# Nanobody mutations against a TIGR02588 family protein

The target is a TIGR02588 family protein from Rhizobiaceae.

Target sequence: MASSRRKIVRRHPHWIEWTTGLLSTALVATMTGMILYHGFTAKDAAPELAVTVTAQRPTAQGFEVSFIVSNTGKKTAAGVPVTGRLLNDGQQPVETREVTIDYVPAQSQVEGALLFSADPGASRLDVRASGYSDP

Starting nanobody, numbered sequentially along the chain: QVKLEESGGGLVQAGGSLRLSCAASGRIDSNYDIGWFRQTPGKERELVAAINLGNGFPHYADSVKGRFTISRDNAKSTVYLQMNSLKPEDTAVYYCAAAEEGTAYQYWGPGTQVTVSS

Predicted structure:
């Protein structure tokens, strides 16, 4: 007499414990992986600043150099010092000016200006953003 | 060592479109900005649009935002200015210029006339 009629022993099967363990492990591994991924890519989220000189014009008190600081990165830059130098033929600075831009938002641009005493057209002009702080 | 040559200027009716091209040759690389300037008689040359050749990030003057589009084709060493919805006030000589990032524009093309009739 074959007995294919089997009682189903449904004492909370191991597979529930295994699936719970696998799901928990996968969640932890995913969260750990996401944290590591963000940790390794945090540098890529930093501000990326570039300076474009837009105009140079005389004023009553000197020469105004207009510029734009663009931020191509994904984080806002704060406290950005923009330093302009007039360099002589020996590449030595004869005049240095600085302004600080309060904020350059991510993927945006901010205008600014520097006022020089000497004519920037008679010298070599170099305008750089030299740092930032996190907001 | 950088040579720039503009093309695409001409006469167009108000509301029309033109595309300017700036062909760059010589020692130009991804650390350069290319800009389009314009000048009307009796006024100073003004920046209209600029693009960084390395990252392609554009900049526009407020007077042209939403109407003009600057773009680059690094394979052809060419920068384009698409000018749409042209106004008579856009009439000027348009110049292409190049600068190393953070420096004054040192290299200039000869200019191309754009005339927008009303």
């Amino acid at each position: 007499m074959a007995s294919s009629r089997r009682k189903i022993v449904r004492r909370h099967p191991h597979w529930i414990e295994w699936t719970t363990g696998l799901l928990s492990t996968a969640l932890v591994a995913t969260m750990t992986g996401m944290i590591l991924y963000h940790g390794f890519t945090a540098k890529d989220a930093a501000p990326e600043l570039a300076v474009t000189v837009t105009a140079q014009r005389p004023t009553a008190q000197g020469f105004e150099v207009s510029f734009i600081v663009s931020n191509t990165g994904k984080k806002t830059a704060a406290g950005v010092p923009v330093t302009g130098r007039l360099l002589n033929d020996g590449q030595q600075p004869v005049e240095t000016r600085e302004v600080t831009i309060d904020y350059v938002p991510a993927q945006s641009q901010v205008e600014g200006a520097l006022l020089f005493s000497a004519d920037p057209g008679a010298s070599r002009l170099d305008v750089r953003a030299s740092g930032y702080s996190d907001p | 060592q950088v040579k720039l040559e503009e093309s695409g200027g001409g006469l167009v009716q108000a509301g029309g479109s033109l595309r300017l091209s700036c062909a760059a040759s010589g020692r130009i690389d991804s650390n350069y900005d290319i800009g389009w300037f314009r000048q009307t008689p009796g006024k100073e040359r003004e920046l209209v649009a600029a693009i960084n050749l390395g990252n392609g990030f554009p900049h526009y003057a407020d007077s042209v935002k939403g109407r003009f589009t600057i773009s680059r084709d690094n394979a052809k060493s060419t920068v384009y200015l698409q000018m749409n919805s042209l106004k008579p006030e856009d009439t000027a000589v348009y110049y292409c210029a190049a600068a190393e990032e953070g420096t004054a524009y040192q290299y200039w093309g000869p200019g191309t006339q754009v005339t927008v009739s009303s």

All structures and binding effects here are predictions from computer-generated interfaces, not measurements.

## 1. G102D + A104Y

Both mutations lie in the binder's CDR3. Gly102 hydrogen-bonds, backbone to backbone, with the target's strand residues Val51 and Val127, while Ala104 only grazes the target's Val53, Gln56 and Leu125.

If this pair is introduced, the predicted verdict for binding is impairment. The mutant has no reliable docked position, so we cannot read its contacts or separate the two effects.

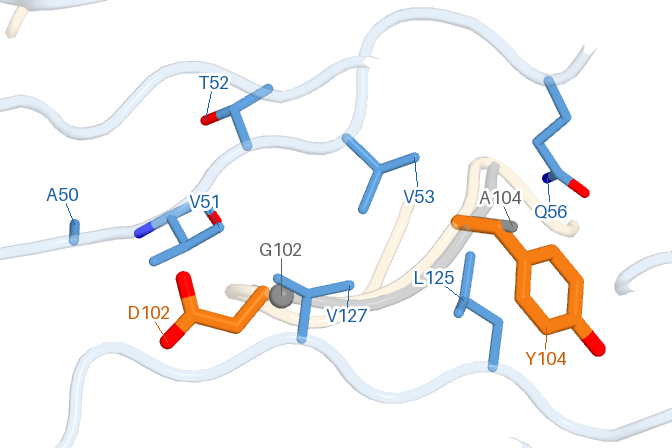
G102D + A104Y laid onto the parent's pose near target Val51, Val53 and Val127, with old side chains gray, new ones orange and target residues blue. Each close-up shows one of several predicted models, with close polar atoms joined by dashes; the description keeps to bonds found in a majority of the models.

## 2. D33Y + F57G + A104Y + Y105R

The binder's Asp33 (CDR1) hydrogen-bonds to target Thr52, and Phe57 (CDR2) rests against target Ser70, Thr72, Gln107 and Ser108. In CDR3, Ala104 and Tyr105 both brush target Val53.

Given these mutations, predicted binding drops, and the placement is again uncertain. Glycine removes a broad contact surface at 57, which may contribute, but any of the changes could be responsible.

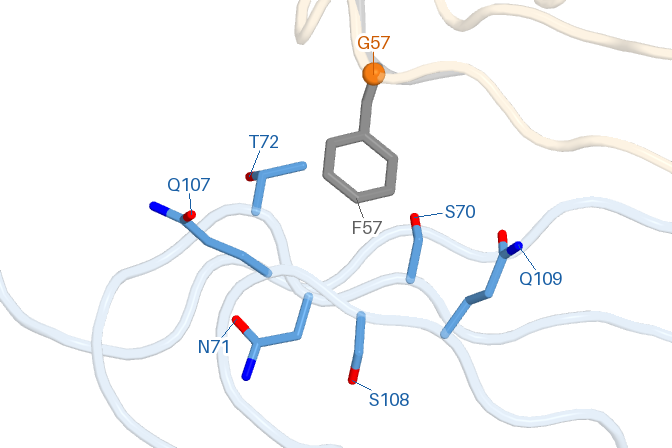
F57G laid onto the parent's pose beside target Ser70, Thr72 and Gln107.

## 3. A104Y

Now only the binder's Ala104 changes, a methyl group that scarcely reaches target Val53, Gln56 and Leu125.

The predicted direction for binding is upward, and this mutant becomes the parent sequence. Tyr104 lies against target Val53, Ala55 and Gln56, probably covering surface that alanine leaves open. In hindsight, the losses in mutants 1 and 2 likely come from the accompanying mutations, which in mutant 1 means G102D.

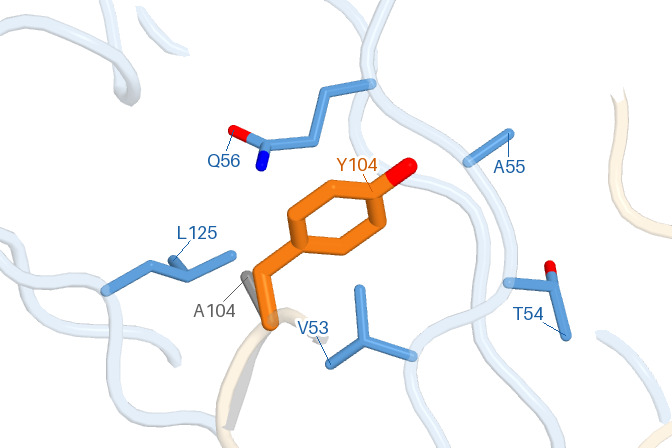
A104Y beside target Val53, Ala55 and Gln56.

## 4. G102Y + Y104V

This mutant adds a ring at the binder's Gly102, the backbone partner of target Val51 and Val127, and shrinks Tyr104, which covers target Val53, Ala55 and Gln56.

In this model, the pair appears to leave the binder much worse at binding. No dependable complex emerges. Crowding at 102 and lost coverage at 104 are both plausible causes.

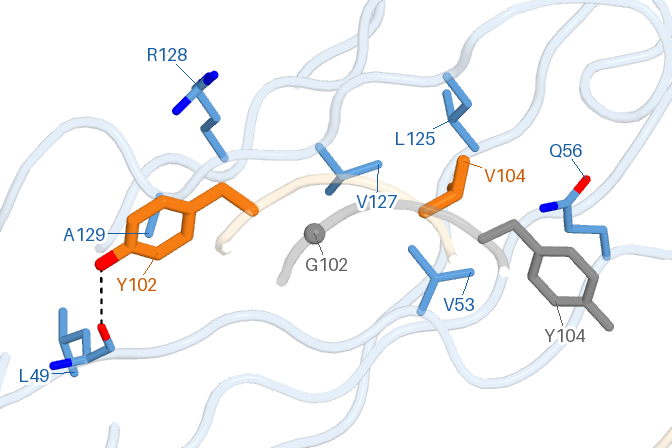
G102Y + Y104V near target Val53, Gln56 and Val127.

## 5. F57M

In the current parent sequence, the binder's Phe57 spreads across target Ser70, Thr72, Gln107, Ser108 and Gln109.

Set against the parent sequence, the mutant is predicted to bind about the same, and it is not kept. Met57 retains these neighbours except Ser108. A flexible nonpolar chain can apparently stand in for the ring.

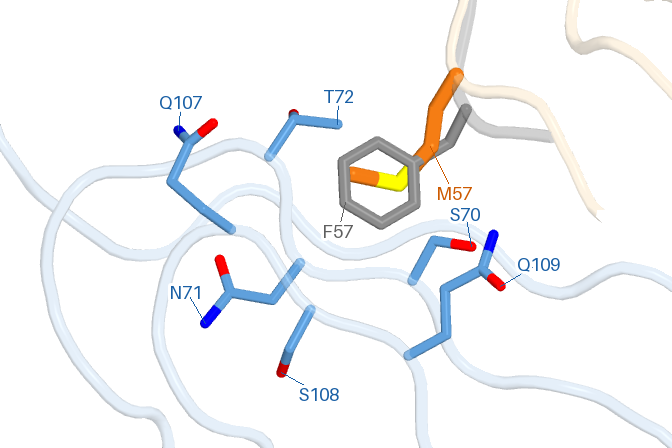
F57M among target Ser70, Thr72, Gln107 and Gln109.

## 6. D33N + F57Y

The binder's Asp33, touching and hydrogen-bonding to target Thr52, loses its charge. Phe57, on the target patch around Ser70 and Gln107, gains a hydroxyl.

With both in place, the binder plausibly binds worse, according to the prediction. Its position is too uncertain for contacts to explain why such conservative changes cost anything.

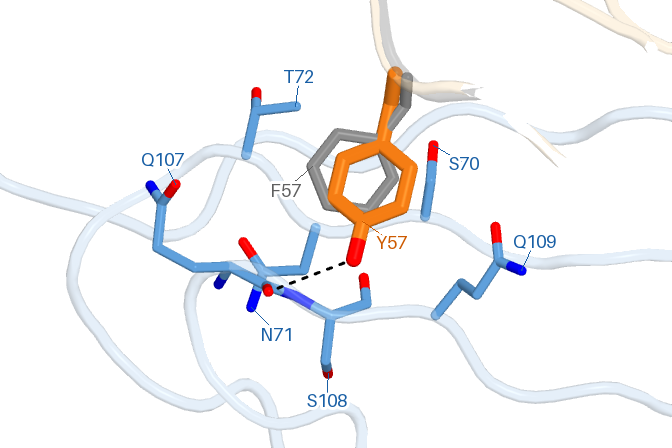
F57Y near target Ser70, Thr72 and Gln107.

## 7. D33I + F57M + H59Y + Y105F

The binder's Asp33 bonds to target Thr52, and Phe57 covers the Ser70 patch. His59 (CDR2) leans on target Ile68, while Tyr105 skims target Thr52 and Val53.

Here the computed verdict is improvement, and all four mutations enter the parent sequence. Ile33 gives up the hydrogen bond but still touches Thr52, Met57 occupies the same patch, and Tyr59 reaches Thr54 as well as Ile68. Phe105 only brushes Val53. Nearby, the binder's Thr103 gains a hydrogen bond to the backbone of target Leu125, Tyr104 shifts from Val53 to Leu125, and Glu101 loosens from target Ala50.

Threonine offers a methyl group as well as a hydroxyl, so greasier partners may suit these strands. F57M alone was neutral, which suggests the gain involves the other mutations, though we cannot say which.

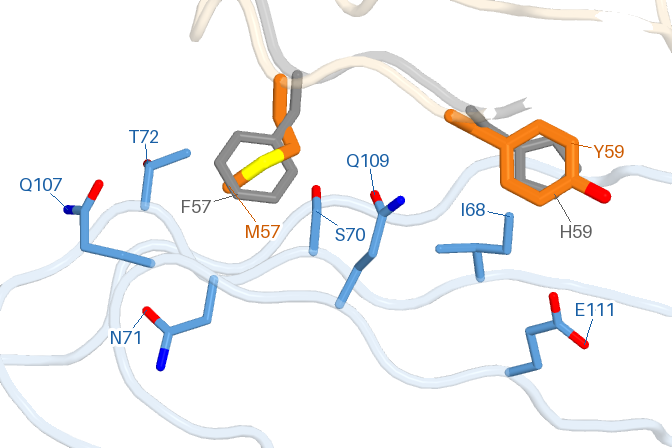
F57M + H59Y beside target Ile68, Ser70 and Gln107.

## 8. P58Y

The binder's Pro58, in CDR2, hydrogen-bonds through its backbone to target Gln109.

Given P58Y, modelled binding falls. The bond survives and tyrosine adds no contact, so the contacts do not explain the loss. Proline's restricted backbone may help position its neighbours, Met57 and Tyr59.

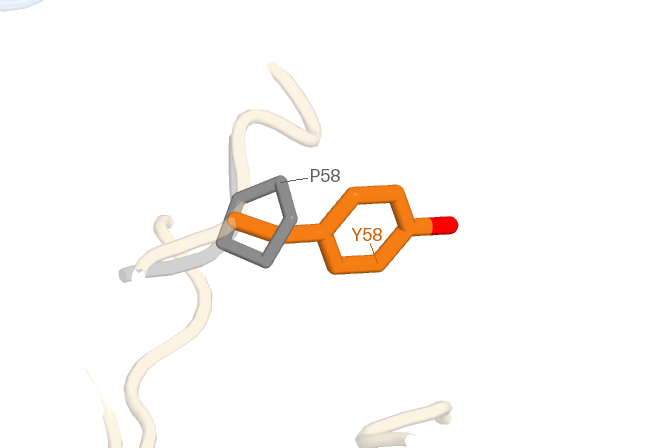
P58Y, with no target residue close enough to be drawn.

## 9. I33N + N55D + P58V + Y104F

The binder's Ile33 touches target Thr52, Asn55 (CDR2) touches Thr72 in a target loop, and Pro58 bonds to Gln109. Tyr104 rests on target Gln56 and Leu125.

The predicted direction for this combination is downward. Asn33 hydrogen-bonds to Thr52, Asp55 stays on Thr72, and Phe104 adds target Val53 and Pro120. However, Val58 only grazes Gln109, Met57 leaves target Gln107, and Thr103 loses its bond to Leu125. A loosened CDR2 may outweigh the additions, though no mutation is isolated.

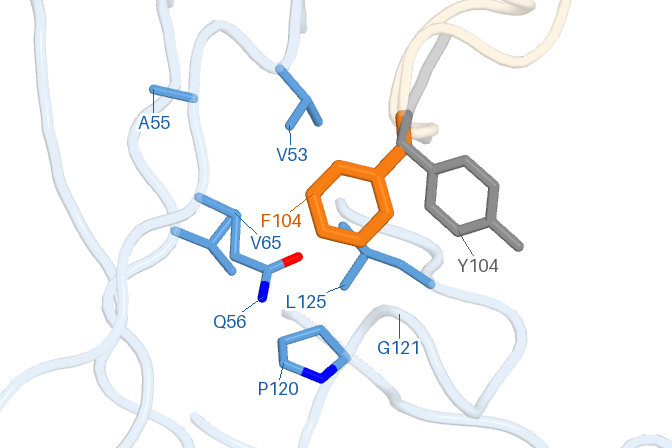
Y104F among target Val53, Gln56, Pro120 and Leu125.

## 10. N55Y + Y104L

The binder's Asn55 contacts target Thr72, and Tyr104 contacts target Gln56 and Leu125.

In this model, the pair appears to make the binder much better at binding, and both mutations join the parent sequence. Tyr55 remains on Thr72, while Leu104 keeps Gln56 and Leu125 and adds the target's helical Pro120. Met57 trades target Ser108 for Gln109, and Thr103's bond to Leu125 disappears, so that bond seems dispensable.

Branched leucine may nestle well between the target's proline and leucine, and tyrosine may cover Thr72 more fully. The two mutations share the credit.

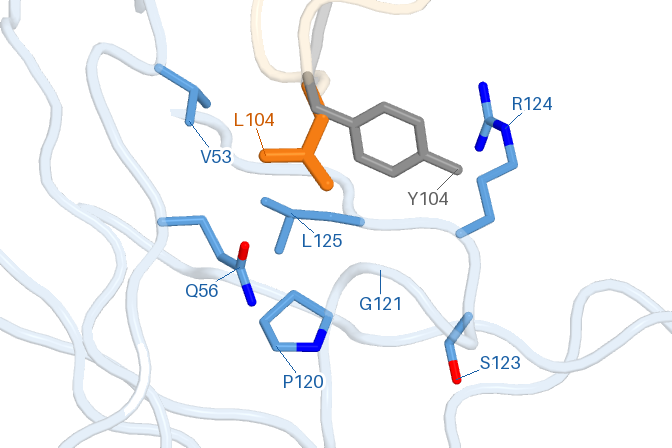
Y104L among target Gln56, Pro120 and Leu125.

## 11. G102Q

The binder's Gly102 still pairs with the backbones of target Val51 and Val127, and this time it changes alone.

Compared with the parent sequence, the mutant is expected to bind far more weakly. Yet Gln102 keeps the backbone bonds, contacts Val127 and Arg128, and hydrogen-bonds to Arg128, while Thr103 regains its bond to Leu125. Leu104, though, loses Pro120. A side chain at 102 may strain or shift the loop, consistent with mutants 1 and 4. Extra contacts need not mean a better fit.

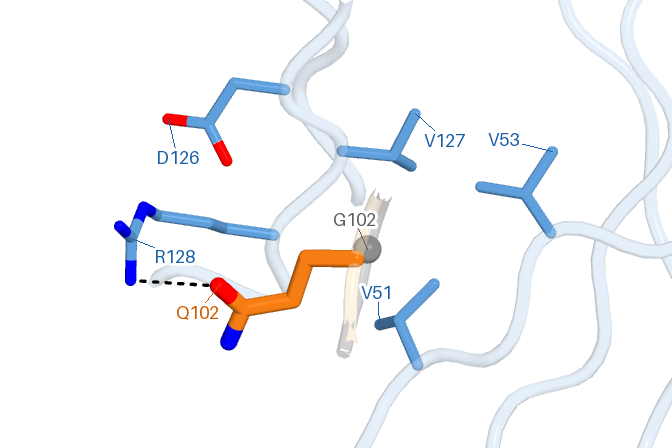
G102Q near target Val51, Val127 and Arg128.

## 12. I33N + M57Y + Y59H + F105Y

Four binder positions become more polar. Ile33 touches target Thr52, Met57 covers the Ser70 patch, Tyr59 spans target Thr54 and Ile68, and Phe105 grazes target Val53.

With these in place, the predicted binding is much worse, and the binder finds no well-defined position. Polar groups cost more to strip of water, a possible explanation that we cannot assign to any one site.

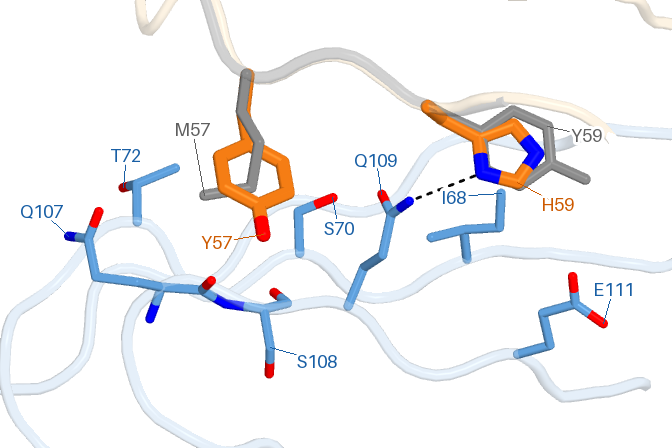
M57Y + Y59H near target Ile68, Ser70 and Gln109.

## 13. F105S

The binder's Phe105 makes only a glancing contact with target Val53.

If F105S is introduced, the computed verdict is severe impairment. Ser105 has no lasting contact with the target, and neighbouring Leu104 loses Gln56. The ring may therefore support the shape of CDR3, which would explain why a residue so marginal to the interface matters.

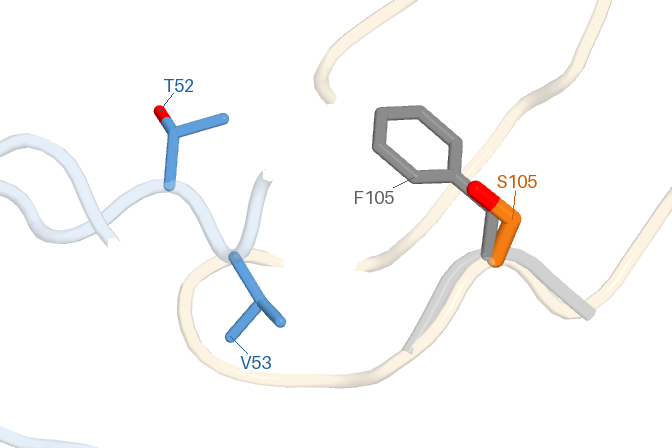
F105S near target Thr52 and Val53.

## 14. Y59F + G102S + T103Q + L104T

The binder's Tyr59 covers target Thr54 and Ile68. In CDR3, Gly102 pairs with target Val51 and Val127, Thr103 skims Val53 and Leu125, and Leu104 meets Gln56, Pro120 and Leu125.

Given this set, predicted binding drops. Ser102 keeps the pairing, adds a bond to Val127's backbone and touches Arg128. Gln103 hydrogen-bonds to target Arg124 and Asp126, and Glu101 returns to Ala50. Meanwhile, Phe59 exchanges Thr54 for Gln109 and Glu111, and Thr104 exchanges Gln56 and Pro120 for Val53. The new polar bonds apparently fail to repay the altered packing or the loss of glycine.

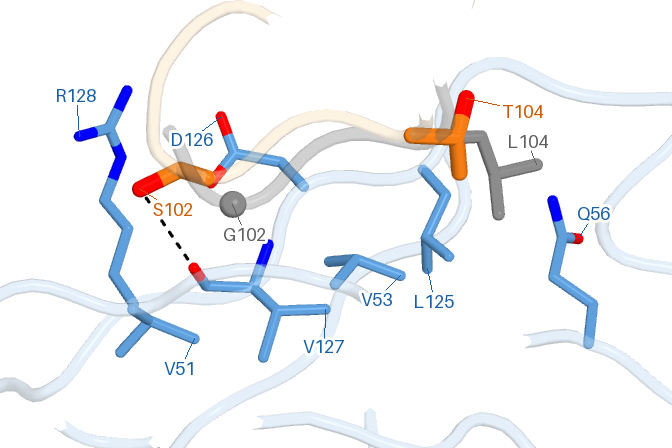
G102S + L104T near target Val53, Leu125 and Val127.

## 15. Y59T + T103S

Two binder side chains shrink: Tyr59, lying across target Thr54 and Ile68, and Thr103, in light contact with target Val53 and Leu125.

The modelled direction for binding is downward. Thr59 keeps Ile68 and hydrogen-bonds to target Gln109, and Ser103 bonds to Leu125's backbone. As in mutant 14, position 59 no longer reaches Thr54, which may matter more than the added bonds, although T103S could also contribute.

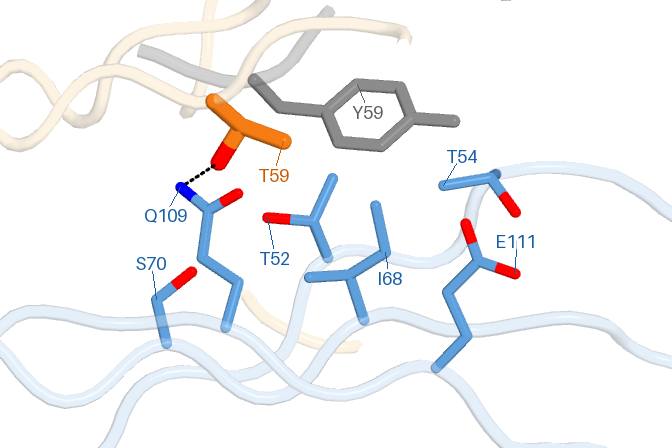
Y59T near target Thr54, Ile68 and Gln109.

## 16. P58V + E101D + L104F + F105P

The binder's Pro58 bonds to target Gln109. In CDR3, Glu101 brushes target Ala50, Val51 and Arg128, Leu104 fills the Pro120 and Leu125 site, and Phe105 grazes Val53.

In this model, the combination appears to leave the binder much worse at binding, with no trustworthy docking. Losing Pro58 and losing Phe105 were each unfavorable alone, so both are suspects, and proline at 105 could also distort the loop.

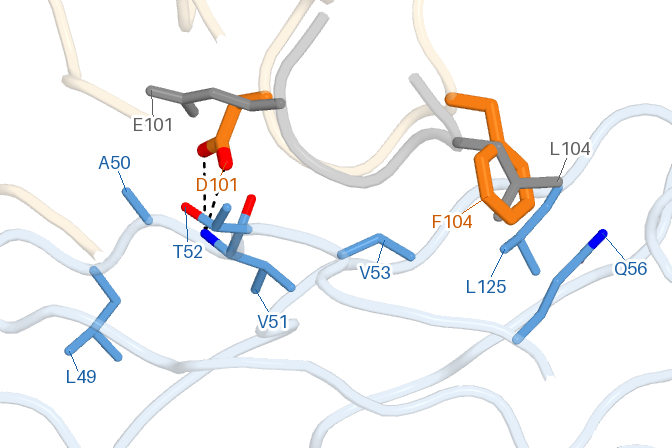
E101D + L104F near target Ala50, Gln56 and Leu125.

## 17. Y55S + M57Y + Y59H + L104A

The binder's Tyr55 sits on target Thr72, Met57 on the Ser70 patch, Tyr59 on Thr54 and Ile68, and Leu104 on Gln56, Pro120 and Leu125.

Against the parent sequence, this mutant is predicted to bind far more weakly. Ser55 still touches Thr72, Tyr57 hydrogen-bonds to the backbones of target Gln107 and Ser108, and His59 bonds to Gln109. But His59 misses Thr54, Pro58 loses its bond to Gln109, and Ala104 merely skims Val53 and Gln56. Reduced nonpolar coverage probably outweighs the new hydrogen bonds.

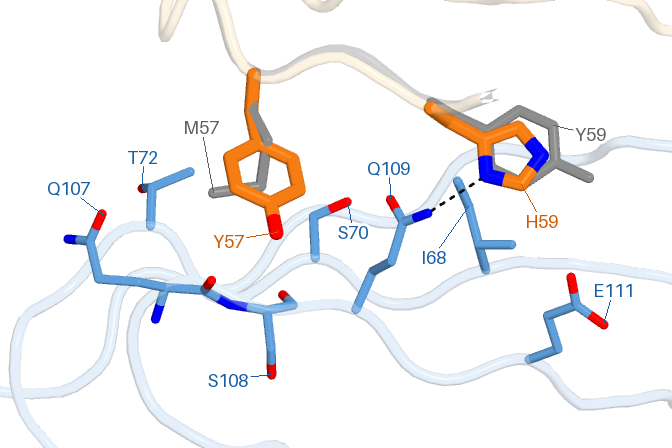
M57Y + Y59H among target Ile68, Gln107, Ser108 and Gln109.

## What the predictions favor

The best design is mutant 10, carrying D33I + N55Y + F57M + H59Y + A104L + Y105F. Its modelled interface is confident, and it is predicted to bind far better than the starting nanobody.

Final sequence: QVKLEESGGGLVQAGGSLRLSCAASGRIDSNYIIGWFRQTPGKERELVAAINLGYGMPYYADSVKGRFTISRDNAKSTVYLQMNSLKPEDTAVYYCAAAEEGTLFQYWGPGTQVTVSS

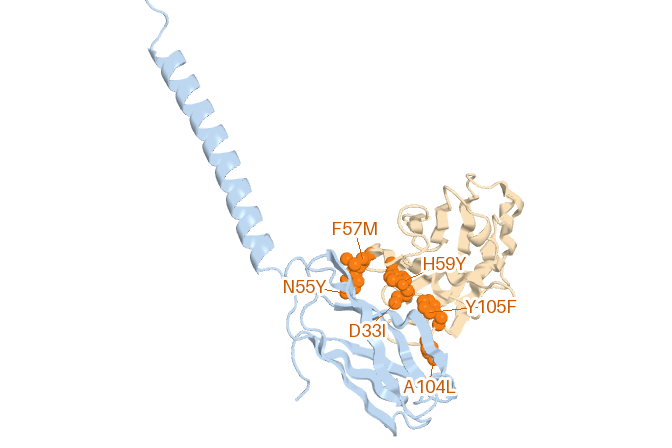
The final complex, with the target pale blue, the binder pale orange and side chains that differ from the start as orange spheres.

The predictions favor a binder that pairs its backbone with the target's strands and covers the adjoining surface with largely nonpolar side chains. In CDR3, that means glycine at 102 against target Val51 and Val127, a sizeable hydrophobic residue such as leucine at 104 against Gln56, Pro120 and Leu125, and a supporting phenylalanine at 105.

In CDR2, they favor tyrosine at 55 on target Thr72, methionine or phenylalanine at 57 on the Ser70 patch, proline at 58 beside Gln109, and tyrosine at 59 across Thr54 and Ile68. The binder's Ile33 on target Thr52 and its never-mutated framework Leu47 on Thr54 complete the interface. Support for Ile33, Tyr55, Tyr59 and Leu104 comes only from combined mutations.

The predictions disfavor adding a side chain at 102, replacing Pro58, shrinking 104 to alanine or 105 to serine, and trading nonpolar coverage for extra hydrogen bonds.